Scientist: The target is a thioredoxin-dependent peroxiredoxin from Candidatus Berkelbacteria.

Target sequence: MPIVVGETQHQDKIDLSSFLGDQNVVLYFYPKDNTPGCSLEAKGFNQLISDFEKLQTQVVGVSTDTKVSHTSFCGKYQLNFPLIADSDLRVSKLLGVVGKNGKTAMRATFVIDKKGVVRKIYENVKPAGHAKEVLNFLSSNLF

Starting minibinder: SGEERERLRRRARDLLPFLPDTFNMLVEMIRSGEAEEDPEEFRDQVEAQVDIYKMLVETLRRLA

Predicted starting complex, target first:
């Protein structure tokens, strides 16, 4: 299990180790709130959130935007999953997904099982259809 | 079917409010220099904007 701790748009802390033994984690990184690709991707995960819950899977988003930006983004799209504010790039560096500009995260997704093992990494993600792609992977590879 | 048409109407209503905000963010990426700092990511964002328009057009076509 990668050590991922961060503040969410709800002023809470989230620690992925709290899901060990209980839930899988879909940890997805994106460059910037409110951009077309990131908005499309977030809505995709949100539309399927009940299906992820049925597979005992928590979706968590990460970008280098501030908590204030995440609060606005979450409110605009009515997102029902936490967004980590990785403003110092700590989580993005840990997972090797800092973008070419050195300031934002790449679009990448990590599927982490209940034992904390990374079972799938998606790189160079295309936002359209990605959430369904991840859901299908989980359905076919029950952990 | 009535359920399918209602689902399509919801999708259209969900997509329309996106379009001004996501477009304005592309403009801000250009103005800020972010588009030049990572041109491949900017291109991917523009392609995603196109995908949103295509999704809207397809949804409206099915409702007709």
């Amino acid at each position: 299990m990668p050590i991922v701790v961060g503040e969410t748009q709800h002023q809470d802390k989230i620690d992925l180790s709290s899901f060990l033994g209980d839930q899988n984690v879909v940890l997805y990184f994106y460059p910037k709130d409110n951009t077309p690709g990131c908005s499309l991707e977030a809505k995709g995960f949100n539309q399927l959130i009940s299906d992820f819950e049925k597979l005992q899977t928590q979706v968590v988003g990460v970008s280098t935007d501030t908590k204030v930006s995440h609060t606005s983004f979450c409110g605009k799209y009515q997102l029902n999953f936490p967004l980590i504010a990785d403003s110092d790039l700590r989580v993005s560096k840990l997972l090797g997904v800092v973008g070419k500009n050195g300031k934002t995260a790449m679009r990448a997704t990590f599927v982490i099982d209940k034992k904390g093992v990374v079972r799938k990494i998606y790189e160079n993600v295309k936002p359209a259809g990605h959430a369904k792609e991840v859901l299908n992977f989980l359905s076919s590879n029950l952990f | 079917s009535g359920e399918e048409r209602e689902r399509l109407r919801r999708r259209a209503r969900d997509l329309l409010p996106f379009l001004p905000d996501t477009f304005n963010m592309l403009v801000e990426m250009i103005r800020s220099g972010e588009a030049e700092e990572d041109p491949e990511e900017f291109r991917d964002q523009v392609e995603a904007q196109v995908d949103i328009y295509k999704m809207l057009v397809e949804t409206l076509r099915r409702l007709a």

All structures and effects on binding here are computed predictions, not measurements. What does E28R do to the binder?

Colleague: It ranks about the same, so the starting design remains the current lead. Neither Glu28 nor Arg28, on the binder's first helix, makes a lasting target contact, which may explain why reversing the charge matters so little.

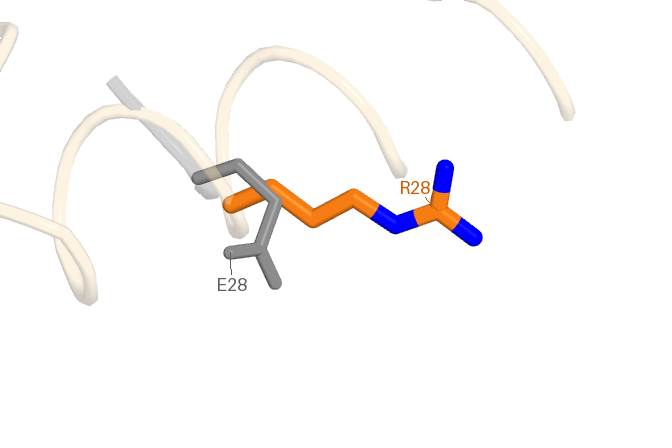
The binder's E28R change, old side chain gray and new one orange, with no target residue (otherwise blue) near enough to be drawn. Each close-up shows one of several predicted models, with close polar atoms joined by dashes; only those that persist from model to model count as bonds in the text.

Scientist: What about Q45F, on the second helix?

Colleague: Predicted binding is far weaker. The binder's Gln45 lies against the target's Thr35 and Pro36, hydrogen bonding to Thr35 and the Gly37 backbone. With phenylalanine, no reliable pose emerges. The ring cannot make those bonds and may be too bulky.

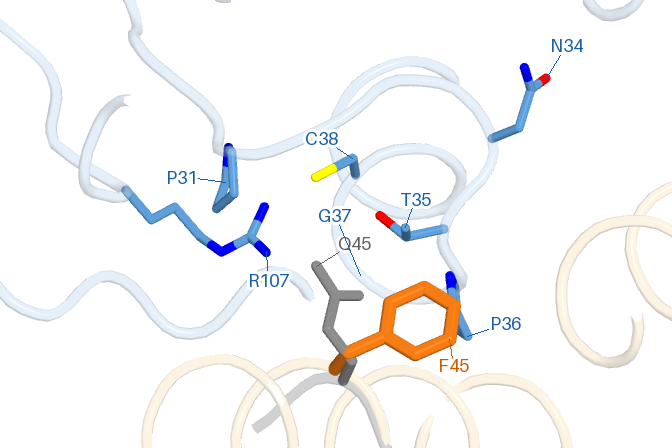
Q45F laid onto the earlier design's pose, near target Thr35, Pro36 and Gly37.

Scientist: And Q45D?

Colleague: It ranks far higher and becomes the current lead. The binder's Asp45 gives up target Thr35 but keeps the Pro36 contact and the Gly37 backbone bond. Gly37 lies at the start of a target helix, where exposed backbone NH groups plausibly favor a short, negative side chain. Elsewhere, binder Asp14 and Asp21 gain hydrogen bonds to target Gln47 and Tyr77, respectively.

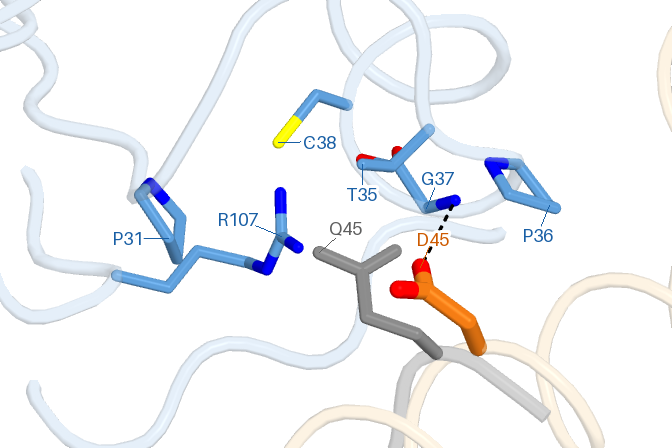
Q45D beside target Thr35, Pro36, Gly37 and Arg107.

Scientist: How does M25I+E41K+D45Y+I52F fare?

Colleague: It is predicted to bind far worse and cannot be placed with confidence. In the current lead, binder Met25 covers target Asn34 through Pro36, and binder Ile52 meets target Leu40. Replacing the binder's Asp45 with a ring echoes Q45F, though any of the four changes could contribute.

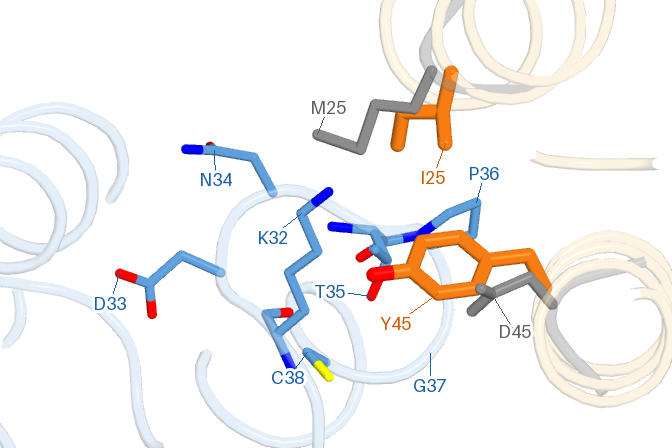
M25I and D45Y laid onto the earlier design's pose, near target Asn34, Thr35, Pro36 and Gly37.

Scientist: What happens with L26Q+E34Y+D38S+D45H?

Colleague: The modelled interaction gets far weaker, leaving the pose uncertain. The binder loses Leu26, which rests on target Pro36, along with Asp45 and its loop residue Glu34, which pairs with target Lys32. Removing hydrophobic and charged contacts together may be too much, but their shares cannot be separated.

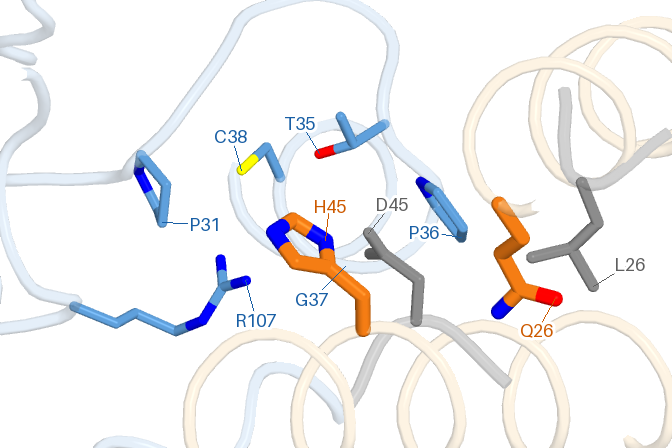
D45H and L26Q with target Thr35, Pro36, Gly37 and Arg107.

Scientist: And M25T+E41D+D51I+I52W?

Colleague: That variant ranks far lower. The binder's Thr25 bonds to the target's Asn34 backbone but leaves Pro36, and binder Asp41 pairs with target Arg107. Where binder Ile52 meets only target Leu40, tryptophan also reaches Pro36, Ser39, Lys43 and Tyr77. Meanwhile, binder Asp14 loses its links to target Lys43 and Gln47. The large ring may disturb its neighbors, but the contacts do not clearly explain the drop.

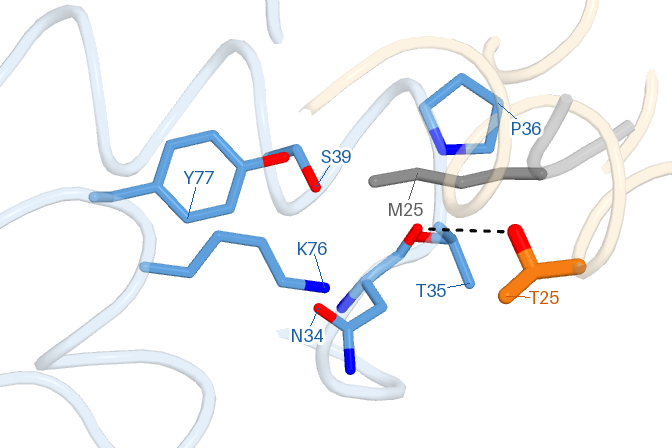
M25T near target Asn34, Thr35 and Pro36.

Scientist: What comes of F18V+D21E+D38Y+E40N?

Colleague: It is predicted to bind far more weakly, with no dependable pose. In the current lead, binder Phe18 nestles among target Ser39, Leu40, Lys43 and Tyr77, a patch valine is probably too small to cover. Binder Asp21 and Glu40 also form salt bridges with target Lys76 and Lys100, so several contacts are at stake together.

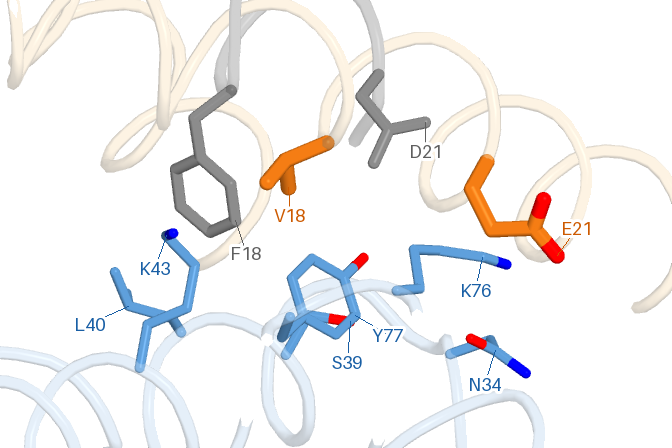
F18V and D21E with target Leu40, Lys43, Lys76 and Tyr77.

Scientist: How about F18K+E34D+D45E+I52F?

Colleague: Predicted binding is far weaker, and the binder's placement is unclear. Lysine puts a charge where its Phe18 ring sits. D45E keeps the negative charge but adds a carbon, which might misalign the bond to target Gly37. Neither effect is isolated here.

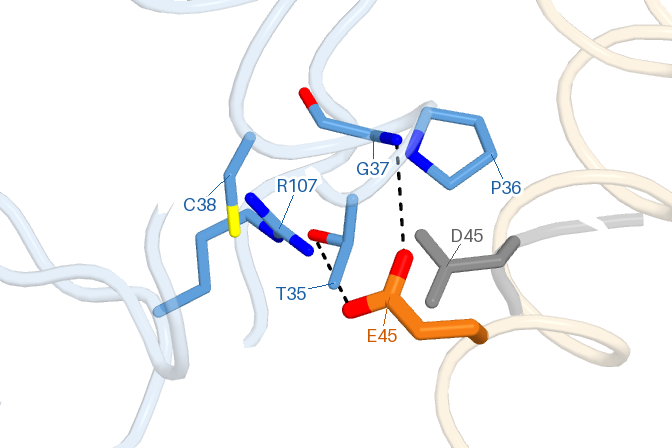
D45E beside target Pro36, Gly37 and Arg107.

Scientist: What does E41K do alone?

Colleague: It ranks lower. Glu41, on the binder's second helix, only grazes target Pro31 and Lys32 in the current lead, whereas lysine settles against Pro31. Bringing a positive charge near the target's Lys32 and Arg107 probably outweighs that closer contact.

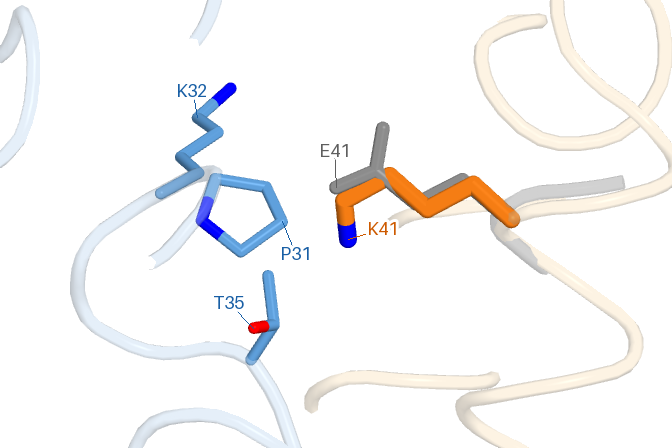
E41K with target Pro31, Lys32 and Thr35.

Scientist: And R11E+N24E+E40D?

Colleague: This variant is predicted to bind better and becomes the current lead. Binder Glu11 brushes target Gln47, where arginine has no lasting contact, and binder position 24 stays off the interface. Binder Asp40 preserves the salt bridge to target Lys100. With contacts so similar, the added negative charge may suit this lysine-rich site, though no single change can be credited.

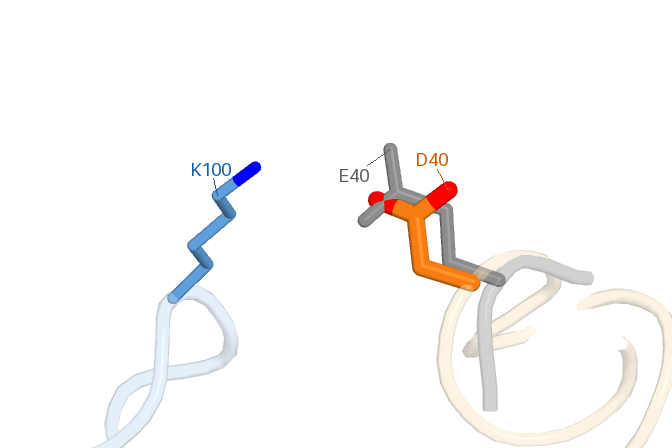
E40D beside target Lys100.

Scientist: What about R13A+P20I+E41L?

Colleague: Predicted binding is essentially unchanged, so the current lead stays. Positions 13 and 20 on the binder's first helix have no regular target partner before or after. Binder Leu41 keeps glutamate's contact with target Pro31 but loses its salt bridge to Arg107, suggesting that bridge is dispensable.

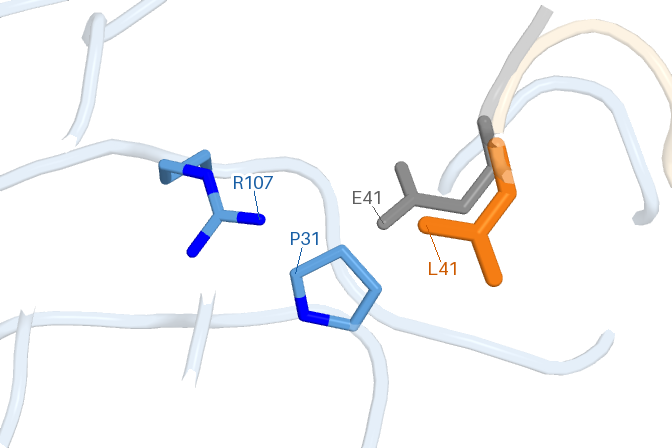
E41L with target Pro31 and Arg107.

Scientist: How does F18L+T22A+M29K compare?

Colleague: It ranks far lower, without a trustworthy pose. All three changes alter first-helix contacts: binder Phe18 with the patch around target Tyr77, binder Thr22 with target Pro36, and binder Met29 with target Thr35. Two smaller side chains and a new positive charge plausibly spoil the fit of that face.

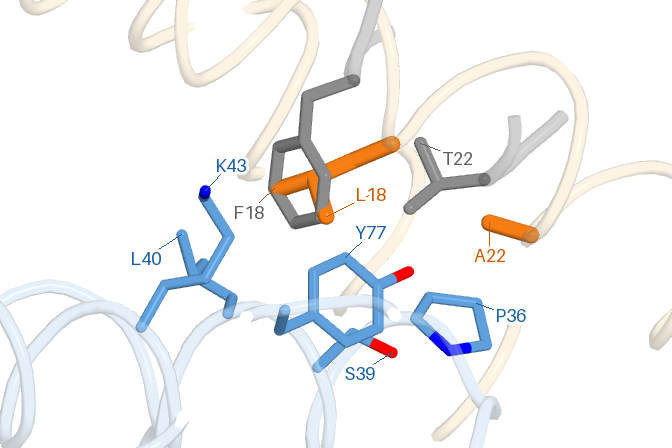
F18L and T22A near target Pro36, Leu40, Lys43 and Tyr77.

Scientist: And P20I+E28R+E41L+Q49I?

Colleague: The modelled interaction gets stronger, and all four changes enter the current lead. Binder Ile49 sits against target Pro36, which glutamine only skims, although binder Leu26 loses its contact there. Binder Leu41 stays on target Pro31, binder Arg28 grazes target Asn34, and binder Ile20 has no steady partner. The other three changes appear in earlier neutral variants, so hydrophobic packing from Q49I is a likely explanation, but no variant isolates it.

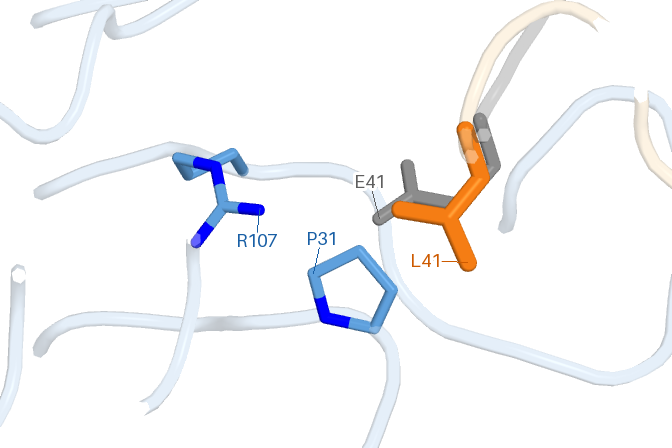
E41L near target Pro31 and Arg107.

Scientist: What does D38E do in the binder's loop?

Colleague: It ranks about level and is not kept. Both acids hydrogen bond to target Asn101. The longer glutamate also leans against that residue, with no evident benefit.

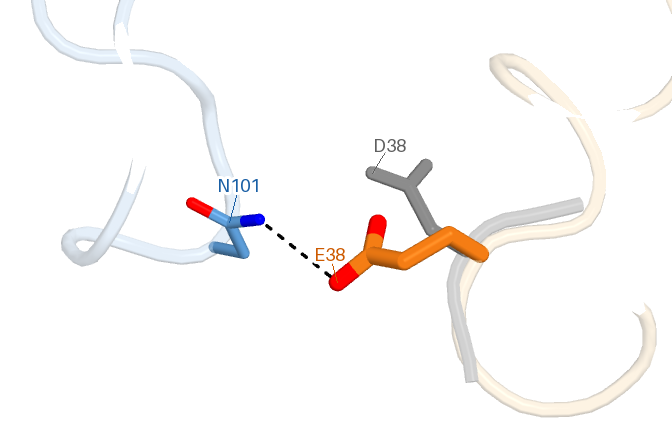
D38E beside target Asn101.

Scientist: What about M29D+D38Y+D45I?

Colleague: It is predicted to bind far worse, and no convincing pose appears. Isoleucine's side chain cannot reproduce the bond from binder Asp45 to target Gly37, a likely cost. The variant also replaces the binder's partner for target Asn101 and puts a charge near target Thr35 and Pro36, so the cause may be shared.

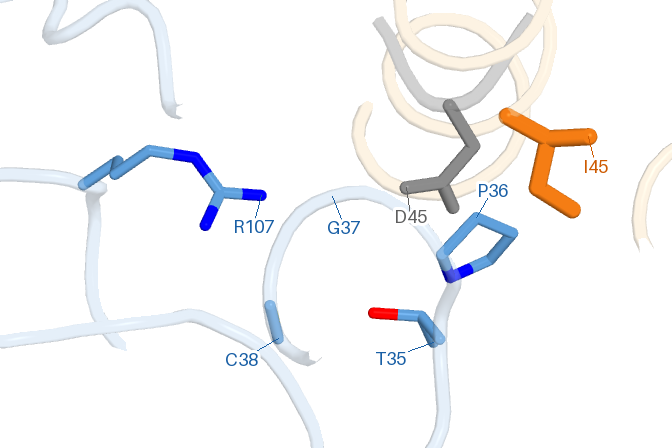
D45I with target Thr35, Pro36, Gly37 and Arg107.

Scientist: And A48E?

Colleague: The modelled interaction gets weaker. Ala48, on the binder's second helix, fits against target Pro36, while glutamate reaches Gly37 and Pro127 instead. Binder Asp51 and Met55 lose their contacts with target Ala128 and Leu40, suggesting that the larger side chain nudges this stretch of helix away.

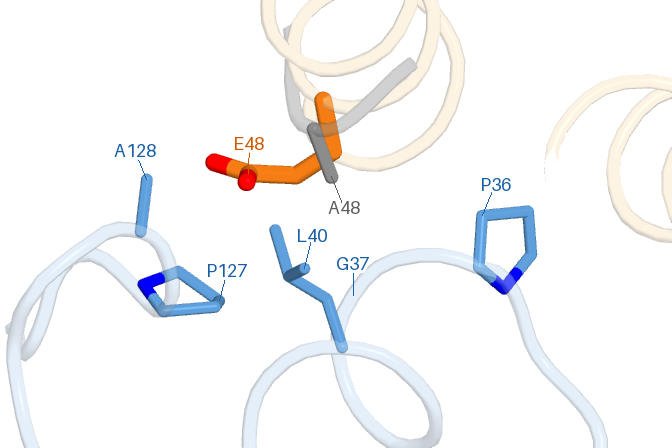
A48E among target Pro36, Gly37, Leu40, Pro127 and Ala128.

Scientist: How does M25N+E47Q+I49V+D51A fare?

Colleague: It is predicted to bind more weakly. Binder Asn25 bonds to the target's Asn34 backbone but lacks methionine's packing against Asn34 and Thr35. E47Q removes a salt bridge to target Lys126, and D51A loosens the contact with target Ala128, while binder Val49 still meets target Pro36. Thinner packing and less negative charge could both contribute.

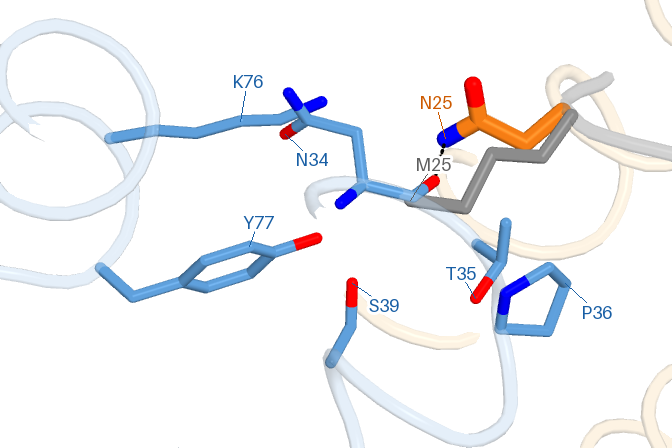
M25N near target Asn34, Thr35 and Pro36.

Scientist: What happens with F18Y+L41E+D45N+A48E?

Colleague: It ranks far lower, with its pose unresolved. A48E is already unfavorable alone, and D45N removes the charge facing target Gly37. F18Y adds a hydroxyl to a well-packed ring, while L41E restores an acid beside target Pro31. Their separate effects are unknown.

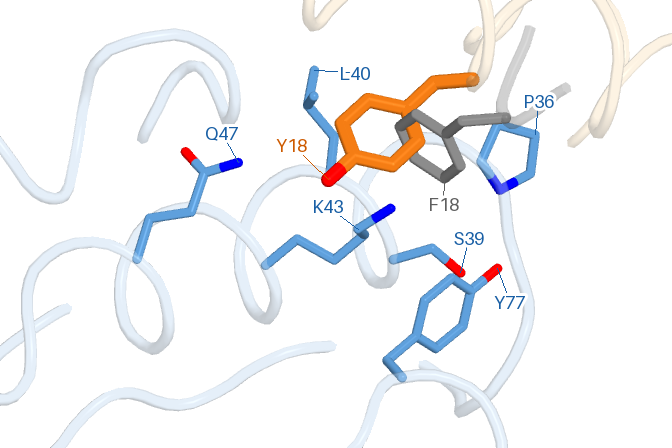
F18Y with target Ser39, Leu40, Lys43 and Tyr77.

Scientist: Which design is best overall?

Colleague: The one carrying R11E+P20I+N24E+E28R+E40D+E41L+Q45D+Q49I, which is predicted to bind far more tightly than the start.

Final sequence: SGEERERLRREARDLLPFLIDTFEMLVRMIRSGEAEEDPDLFRDDVEAIVDIYKMLVETLRRLA

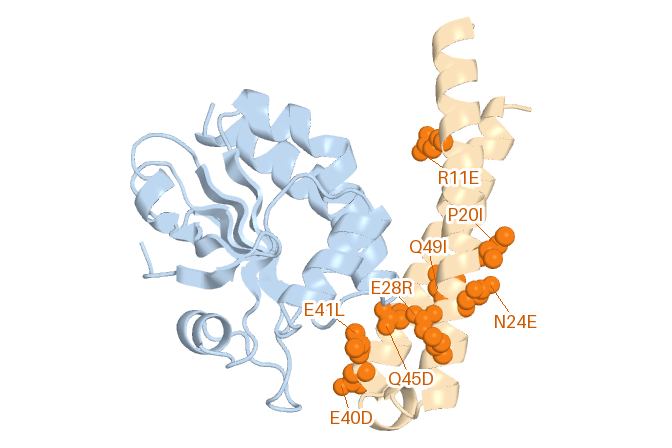
The whole final complex, target pale blue and binder pale orange, with side chains that differ from the start as orange spheres.

Scientist: What does this target want from a binder?

Colleague: Most clearly, the predictions favor aspartate at binder position 45, hydrogen bonded to the target's Gly37 backbone. Around it, they favor a close, largely nonpolar fit to target Pro36, supplied by binder Thr22, Met25, a small Ala48 and Ile49. Binder Ile52 and Met55 cover target Leu40, and binder Phe18 fills the patch by target Lys43 and Tyr77, although the case for that ring rests on combined changes.

At the edges, the favored designs match acids to lysines: binder Asp21, Glu34 and Glu47 pair with target Lys76, Lys32 and Lys126, respectively. Binder position 41 appears to accept either glutamate or leucine against target Pro31.

On the binder, the predictions argue against phenylalanine at 45, lysine at 41 and glutamate at 48. Every combination that replaces Asp45 or Phe18 ranks far lower, even with similar side chains, and extra contacts alone do not ensure stronger predicted binding.